# Mutating a nanobody against a DUF1893 protein

An arginine on a β-strand marks this site on the DUF1893 domain-containing protein of *Haliovirga abyssi*, offering both a charged side chain and a backbone available for hydrogen bonding. Beside the strand lies a helix bearing phenylalanines. All structures and binding changes described here are computed predictions, not experimental observations.

Target sequence: MQDTMRILKNNEIIFRSRKKWIYPLFDAEIFIEKFNLNTEEIEIEDKIIGKAAAAFIIKMNVKKIYAHLLSELAKELLEKYNIEYKYDKIVKRINCKTEELFNKEDDVEKIVKILKERVKEN

Starting nanobody: QVQLVESGGGSVQAGGSLRLSCVASGDTSRDFPMGWFRQAPGKEREGVAALPLKFGLTYYADSVKGRFTVSLDNAKNTVYLQMNSLKPEDTALYYCAASRVYTVDDPLDFENSYWGQGTQVTVSA

Residues are numbered sequentially along each chain, not by an antibody scheme. Mutations are always in the binder, and each variant is built on and compared with the current lead, initially the starting nanobody. Its CDR3 loop runs along the target's strand, while CDR2 meets the helix.

## Y102M+D105E

Is Y102M+D105E positive, negative or null for predicted affinity? Negative, most likely.

In the lead, binder Tyr102 hydrogen-bonds backbone to backbone with target Ile14 and Arg16, and its ring rests against target Phe15 and Phe31. Binder Asp105 forms a salt bridge with target Arg18, hydrogen-bonds to its backbone and touches target Lys19. Methionine removes the ring and glutamate lengthens the acid. The variant cannot be placed reliably, and this pairing does not separate the two effects.

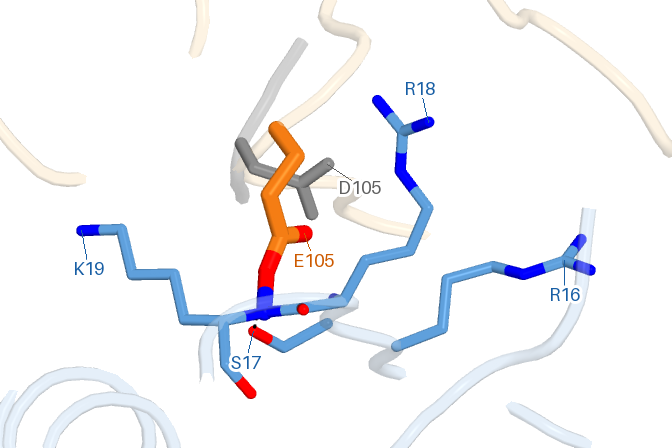
D105E beside target Arg16, Ser17, Arg18 and Lys19, with the old side chain gray, the new one orange and target residues blue. Throughout, dashed lines are the polar contacts of just the one model drawn; some don't hold up in repeat predictions, and the text doesn't count them.

## D105N

Does the D105N variant hold the target more tightly in the model? Seemingly not; its grip loosens.

Asparagine keeps the size of binder Asp105 but cannot form its salt bridge with target Arg18. That loss may matter in this lead, although the variant's pose is too uncertain to confirm it.

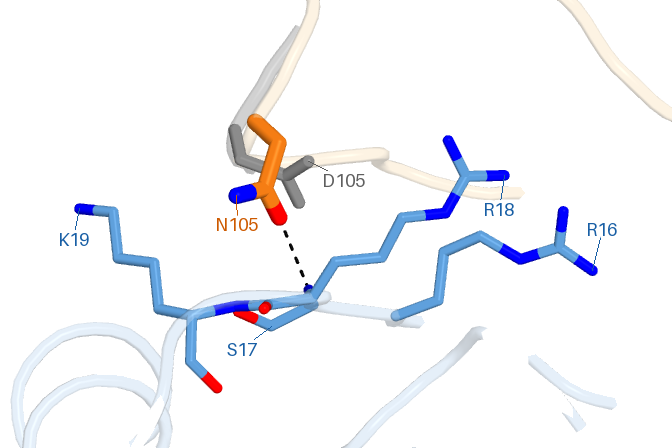
D105N with target Ser17, Arg18 and Lys19.

## K54W

Is K54W expected to enhance or reduce affinity? It is expected to reduce it.

Binder Lys54, in CDR2, lies against target Phe35. Tryptophan might seem a natural partner for that ring, yet no dependable pose emerges. A slender, flexible, positive side chain may fit here better than a broad, rigid one.

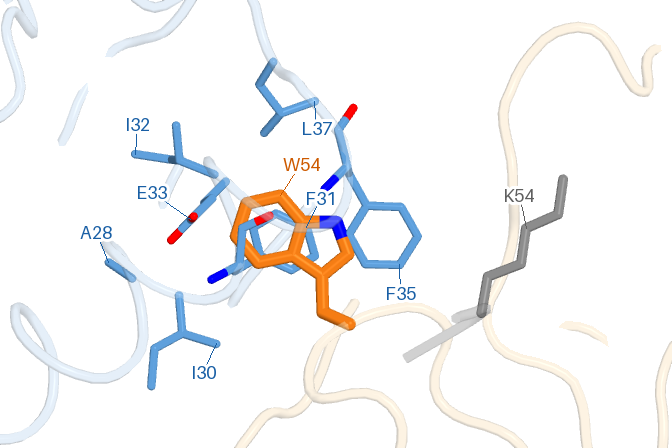
K54W laid onto the earlier design's pose, near target Phe31, Phe35 and Leu37.

## Y102E

With Y102E swapped in, does the modelled binder hold on any differently? Yes, it loses hold.

The arrangement of the complex becomes uncertain. Glutamate could still make the backbone bonds of binder Tyr102, but it would put a charge against target Phe15 and Phe31, which probably prefer the aromatic ring.

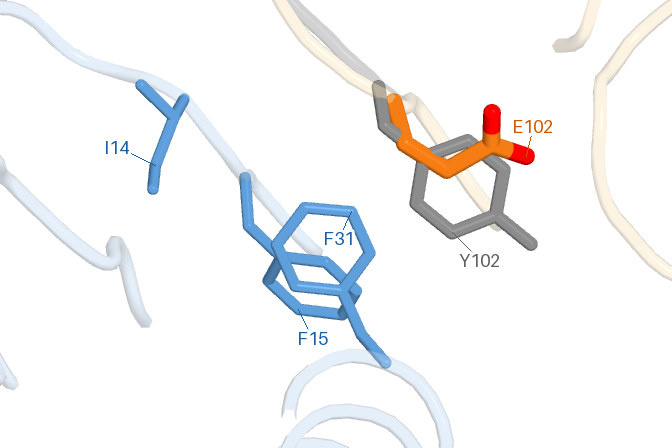
Y102E with target Ile14, Phe15 and Phe31.

## R30K+T103E

What verdict describes the predicted effect of R30K+T103E on binding? Decline.

Binder Arg30, in CDR1, forms a salt bridge with target Glu12, and binder Thr103, in CDR3, leans on target Arg16. Lysine keeps the positive charge and glutamate could in principle pair with the arginine, but the model finds no convincing placement. Either mutation could be responsible.

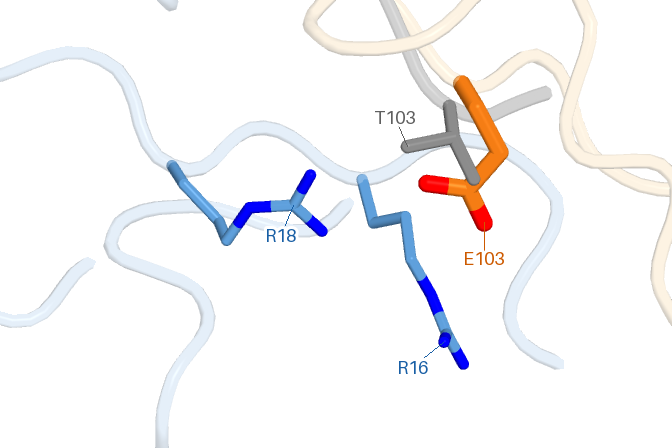
T103E with target Arg16 and Arg18.

## F55Y

How does F55Y rate for predicted affinity? Null, most likely.

Binder Phe55, in CDR2, only grazes target Lys34, and tyrosine does the same, so the added hydroxyl seems to contribute little. Elsewhere, binder Arg100 loses its salt bridge with target Glu12 without an evident net cost. The lead stays unchanged.

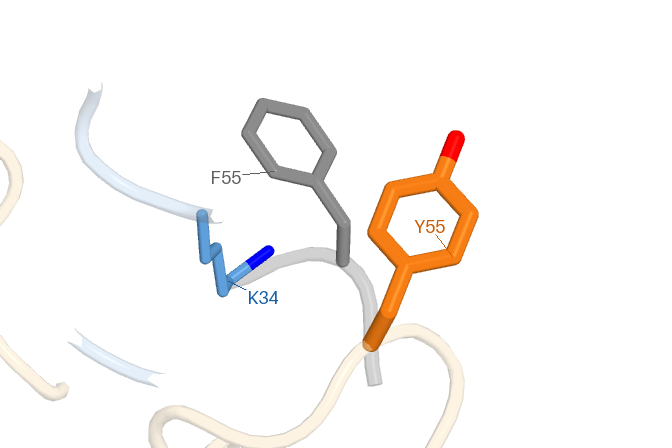
F55Y near target Lys34, with the old binder laid onto the new pose.

## R30K+V101Y

Is R30K+V101Y predicted to grip more tightly? Seemingly not; it holds more loosely.

Binder Val101, in CDR3, nestles against target Ile13, Phe15 and Arg16. Tyrosine may be too large there, while lysine at binder position 30 may reach target Glu12 less well than arginine. With no trustworthy pose and neither mutation tested alone, the cause stays open.

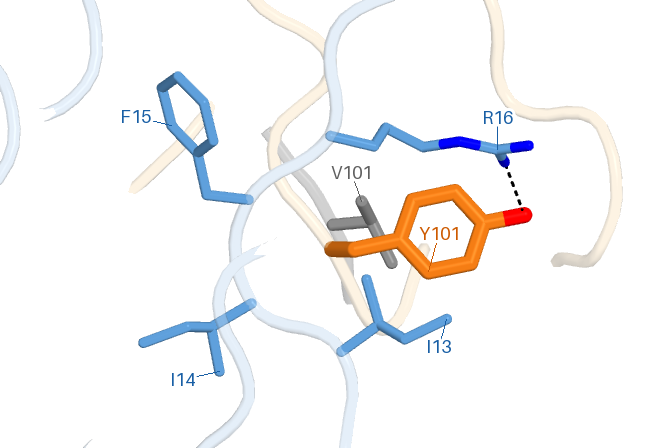
V101Y with target Ile13, Ile14, Phe15 and Arg16.

## V101E

Should V101E be affinity-enhancing or affinity-reducing? The prediction is reducing.

This variant also lacks a well-defined pose. Binder Val101 is compact, nonpolar and β-branched, which suits a strand and neighbours such as target Ile13 and Phe15. Glutamate gives up those properties, and nearby target Arg16 apparently does not compensate.

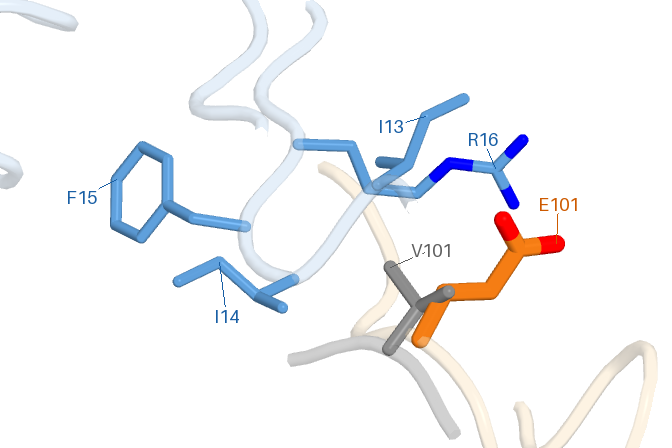
V101E laid onto the earlier design's pose, beside target Ile13, Phe15 and Arg16.

## D105E

Does D105E on its own alter the computed hold? Yes, the hold weakens.

Glutamate keeps the charge that binder Asp105 presents to target Arg18, yet the complex is no longer reliably placed. Charge alone is therefore not enough in this lead, and the extra methylene may disturb the local geometry.

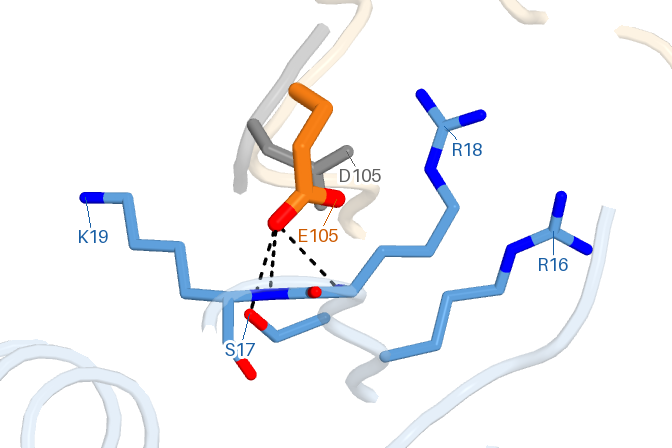
D105E with target Ser17, Arg18 and Lys19.

## D31F

What does D31F do to predicted binding? Improvement, and a large one.

Binder position 31, in CDR1, only brushes target Phe35, both as aspartate and as phenylalanine, so direct contact does not explain the gain. Removing a charge beside a hydrophobic patch may help, as may a resettling of the loops. Binder Val101 gains contact with target Ile14, and binder Val104 with target Lys19. Meanwhile, binder Asp105 leaves that lysine and binder Asp109 loses its salt bridge with target Arg18. This variant becomes the current lead.

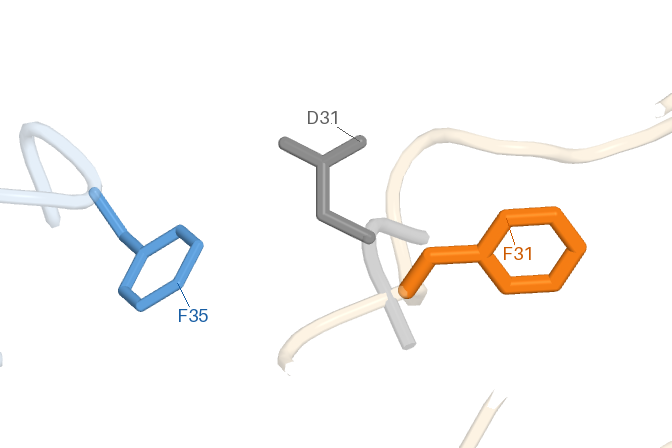
D31F near target Phe35.

## F32Y+T103N

Would F32Y+T103N rate as positive, negative or null in the model? Positive, most likely.

Binder Phe32, in CDR1, sits against target Ile14, Phe31 and Phe35, bridging strand and helix, and tyrosine keeps those partners. Binder Asn103 rests on target Arg16 just as threonine does. The unchanged contacts do not account for the gain, and neither mutation can be credited alone. Both carry forward into the new lead.

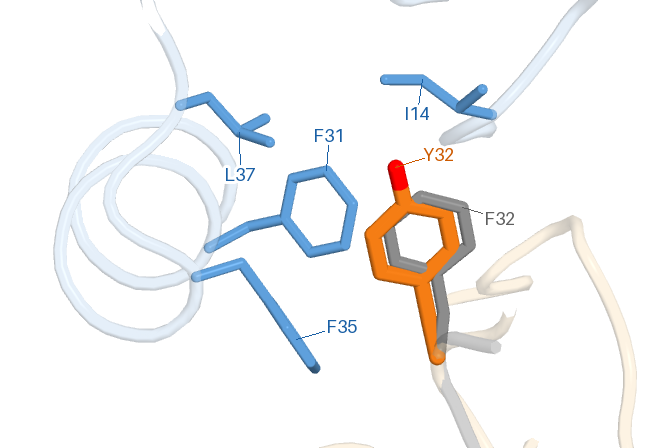
F32Y with target Ile14, Phe31, Phe35 and Leu37.

## Y32P

Does the Y32P variant cling more tightly in the prediction? Seemingly not; its grip loosens greatly.

Binder Tyr32 covers target Ile14, Phe31 and Phe35, whereas proline makes no lasting contact with the target. Binder Glu111 also loses its salt bridge with target Arg16. The missing ring probably leaves the hydrophobic patch uncovered, and proline's constrained backbone may also reshape CDR1.

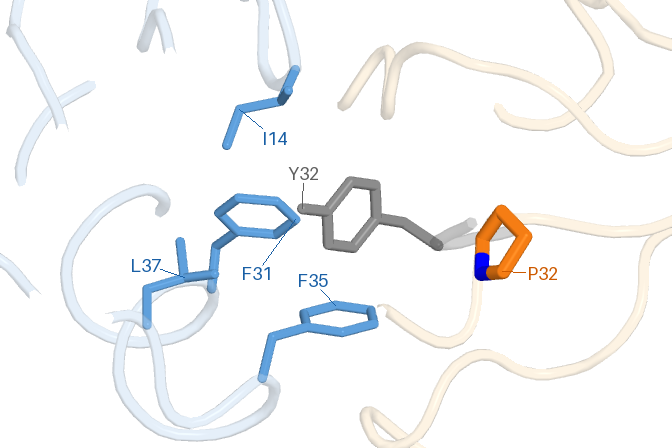
Y32P with target Ile14, Phe31 and Phe35.

## D105Y

Is D105Y expected to raise or lower affinity? It is expected to do neither.

In the current lead, binder Asp105 touches target Ser17 and Arg18 and hydrogen-bonds to the latter's backbone, but no longer forms the salt bridge. Tyrosine keeps only the contact with Arg18. Binder Val104 loses target Asp27, while binder Phe55 gains target Ile30, Phe31 and Phe35, so the changes may offset each other. An acid at position 105 thus appears dispensable in this background, though the lead retains it.

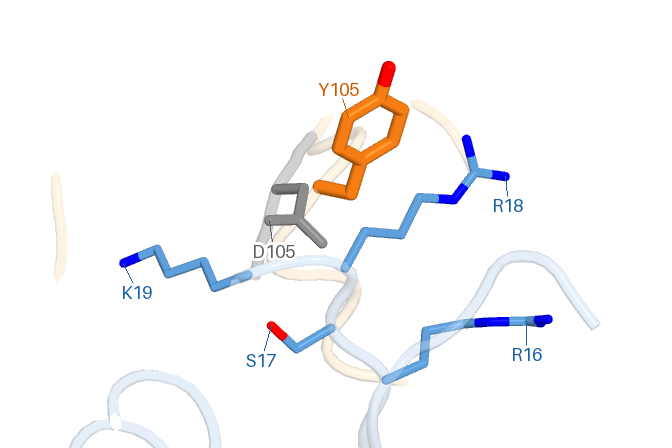
D105Y with target Ser17, Arg18 and Lys19.

## K54R

If K54R is swapped in, does the predicted hold change? Yes, the binder holds on better.

Binder Arg54 lies against target Phe35, as lysine does. Arginine keeps the flexible chain and positive charge that tryptophan lacks, and its flat guanidinium group may make a better cation–π partner for the ring. K54R joins the current lead.

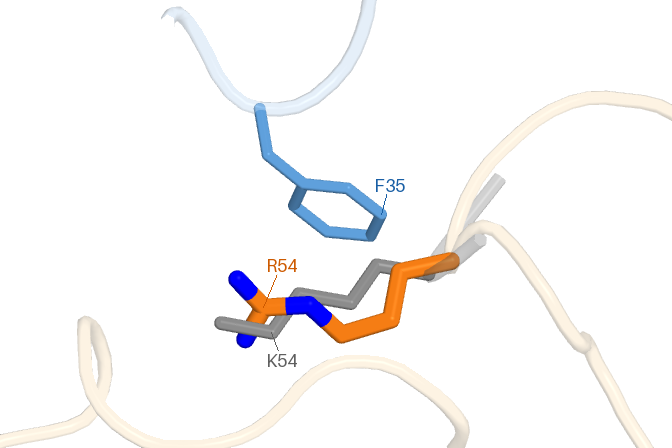
K54R beside target Phe35.

## E111D

Which verdict sums up the modelled effect of E111D on binding? Decline.

Binder Glu111, in CDR3, rests against target Arg16 and forms a salt bridge with it. Aspartate keeps no stable contact, probably because it is too short. Binder Tyr32 also slips off target Ile14, and a salt bridge regained between binder Arg30 and target Glu12 does not make up the difference.

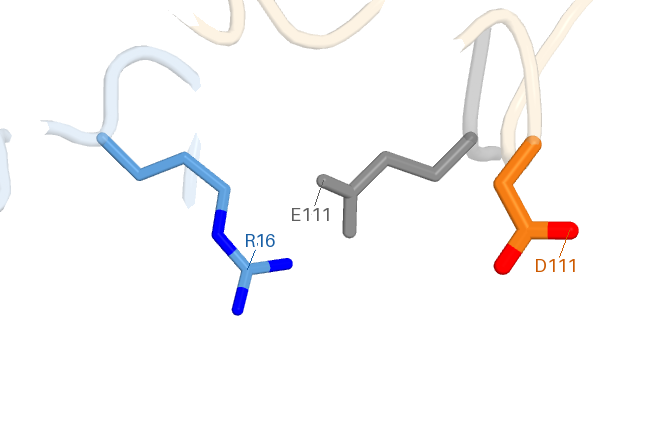
E111D near target Arg16.

## L53Y

Is the predicted effect of L53Y on affinity positive, negative or null? Negative, most likely.

Binder Leu53, in CDR2, fits against target Phe31 and Phe35. Tyrosine leaves both and meets target Lys34 instead, suggesting that it is too bulky for leucine's spot. The salt bridge between binder Arg30 and target Glu12 returns here too, again without rescuing the variant.

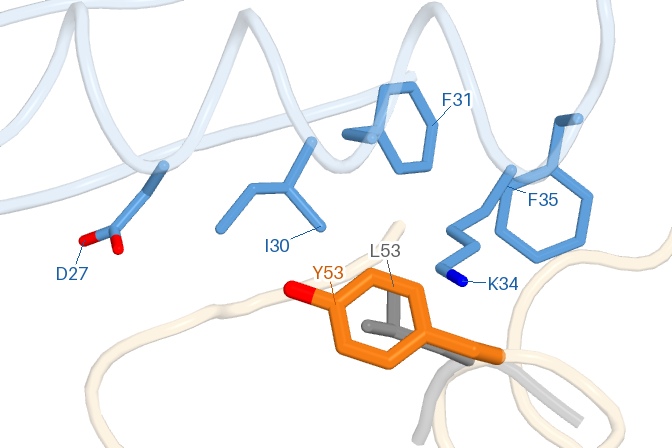
L53Y with target Phe31, Lys34 and Phe35.

## What this target wants from a binder

The best design carries D31F+F32Y+K54R+T103N. It has a confidently modelled interface and is predicted to bind far better than the starting nanobody.

Final nanobody: QVQLVESGGGSVQAGGSLRLSCVASGDTSRFYPMGWFRQAPGKEREGVAALPLRFGLTYYADSVKGRFTVSLDNAKNTVYLQMNSLKPEDTALYYCAASRVYNVDDPLDFENSYWGQGTQVTVSA

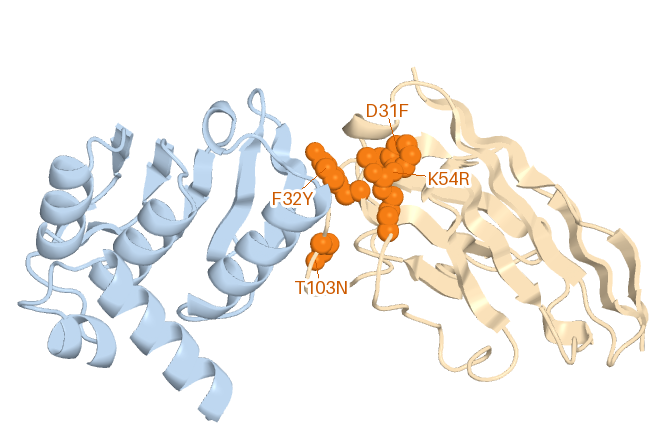
The final complex, with the target pale blue, the binder pale orange and side chains that differ from the start shown as orange spheres.

Along the target's strand, the predictions favor a CDR3 whose residues 102 and 104 pair with the backbone at target Ile14 and Arg16. They favor a compact nonpolar side chain at binder position 101, an aromatic ring at 102 and the reach of glutamate at 111 toward target Arg16. Binder Arg100 pairs with target Glu12, although that bridge appears less critical.

Over the patch formed by target Ile14, Phe31 and Phe35, the predictions favor an aromatic residue at binder position 32, leucine at 53 and arginine at 54. At the patch's edge, phenylalanine does far better than aspartate at binder position 31.

The mutations to avoid, by these predictions, put an acid at binder position 101 or 102, proline at 32, a large ring at 53 or 54, or a shorter acid at 111. Position 105 calls for caution: asparagine and glutamate fare worse in the starting design, while tyrosine is tolerated in a later lead.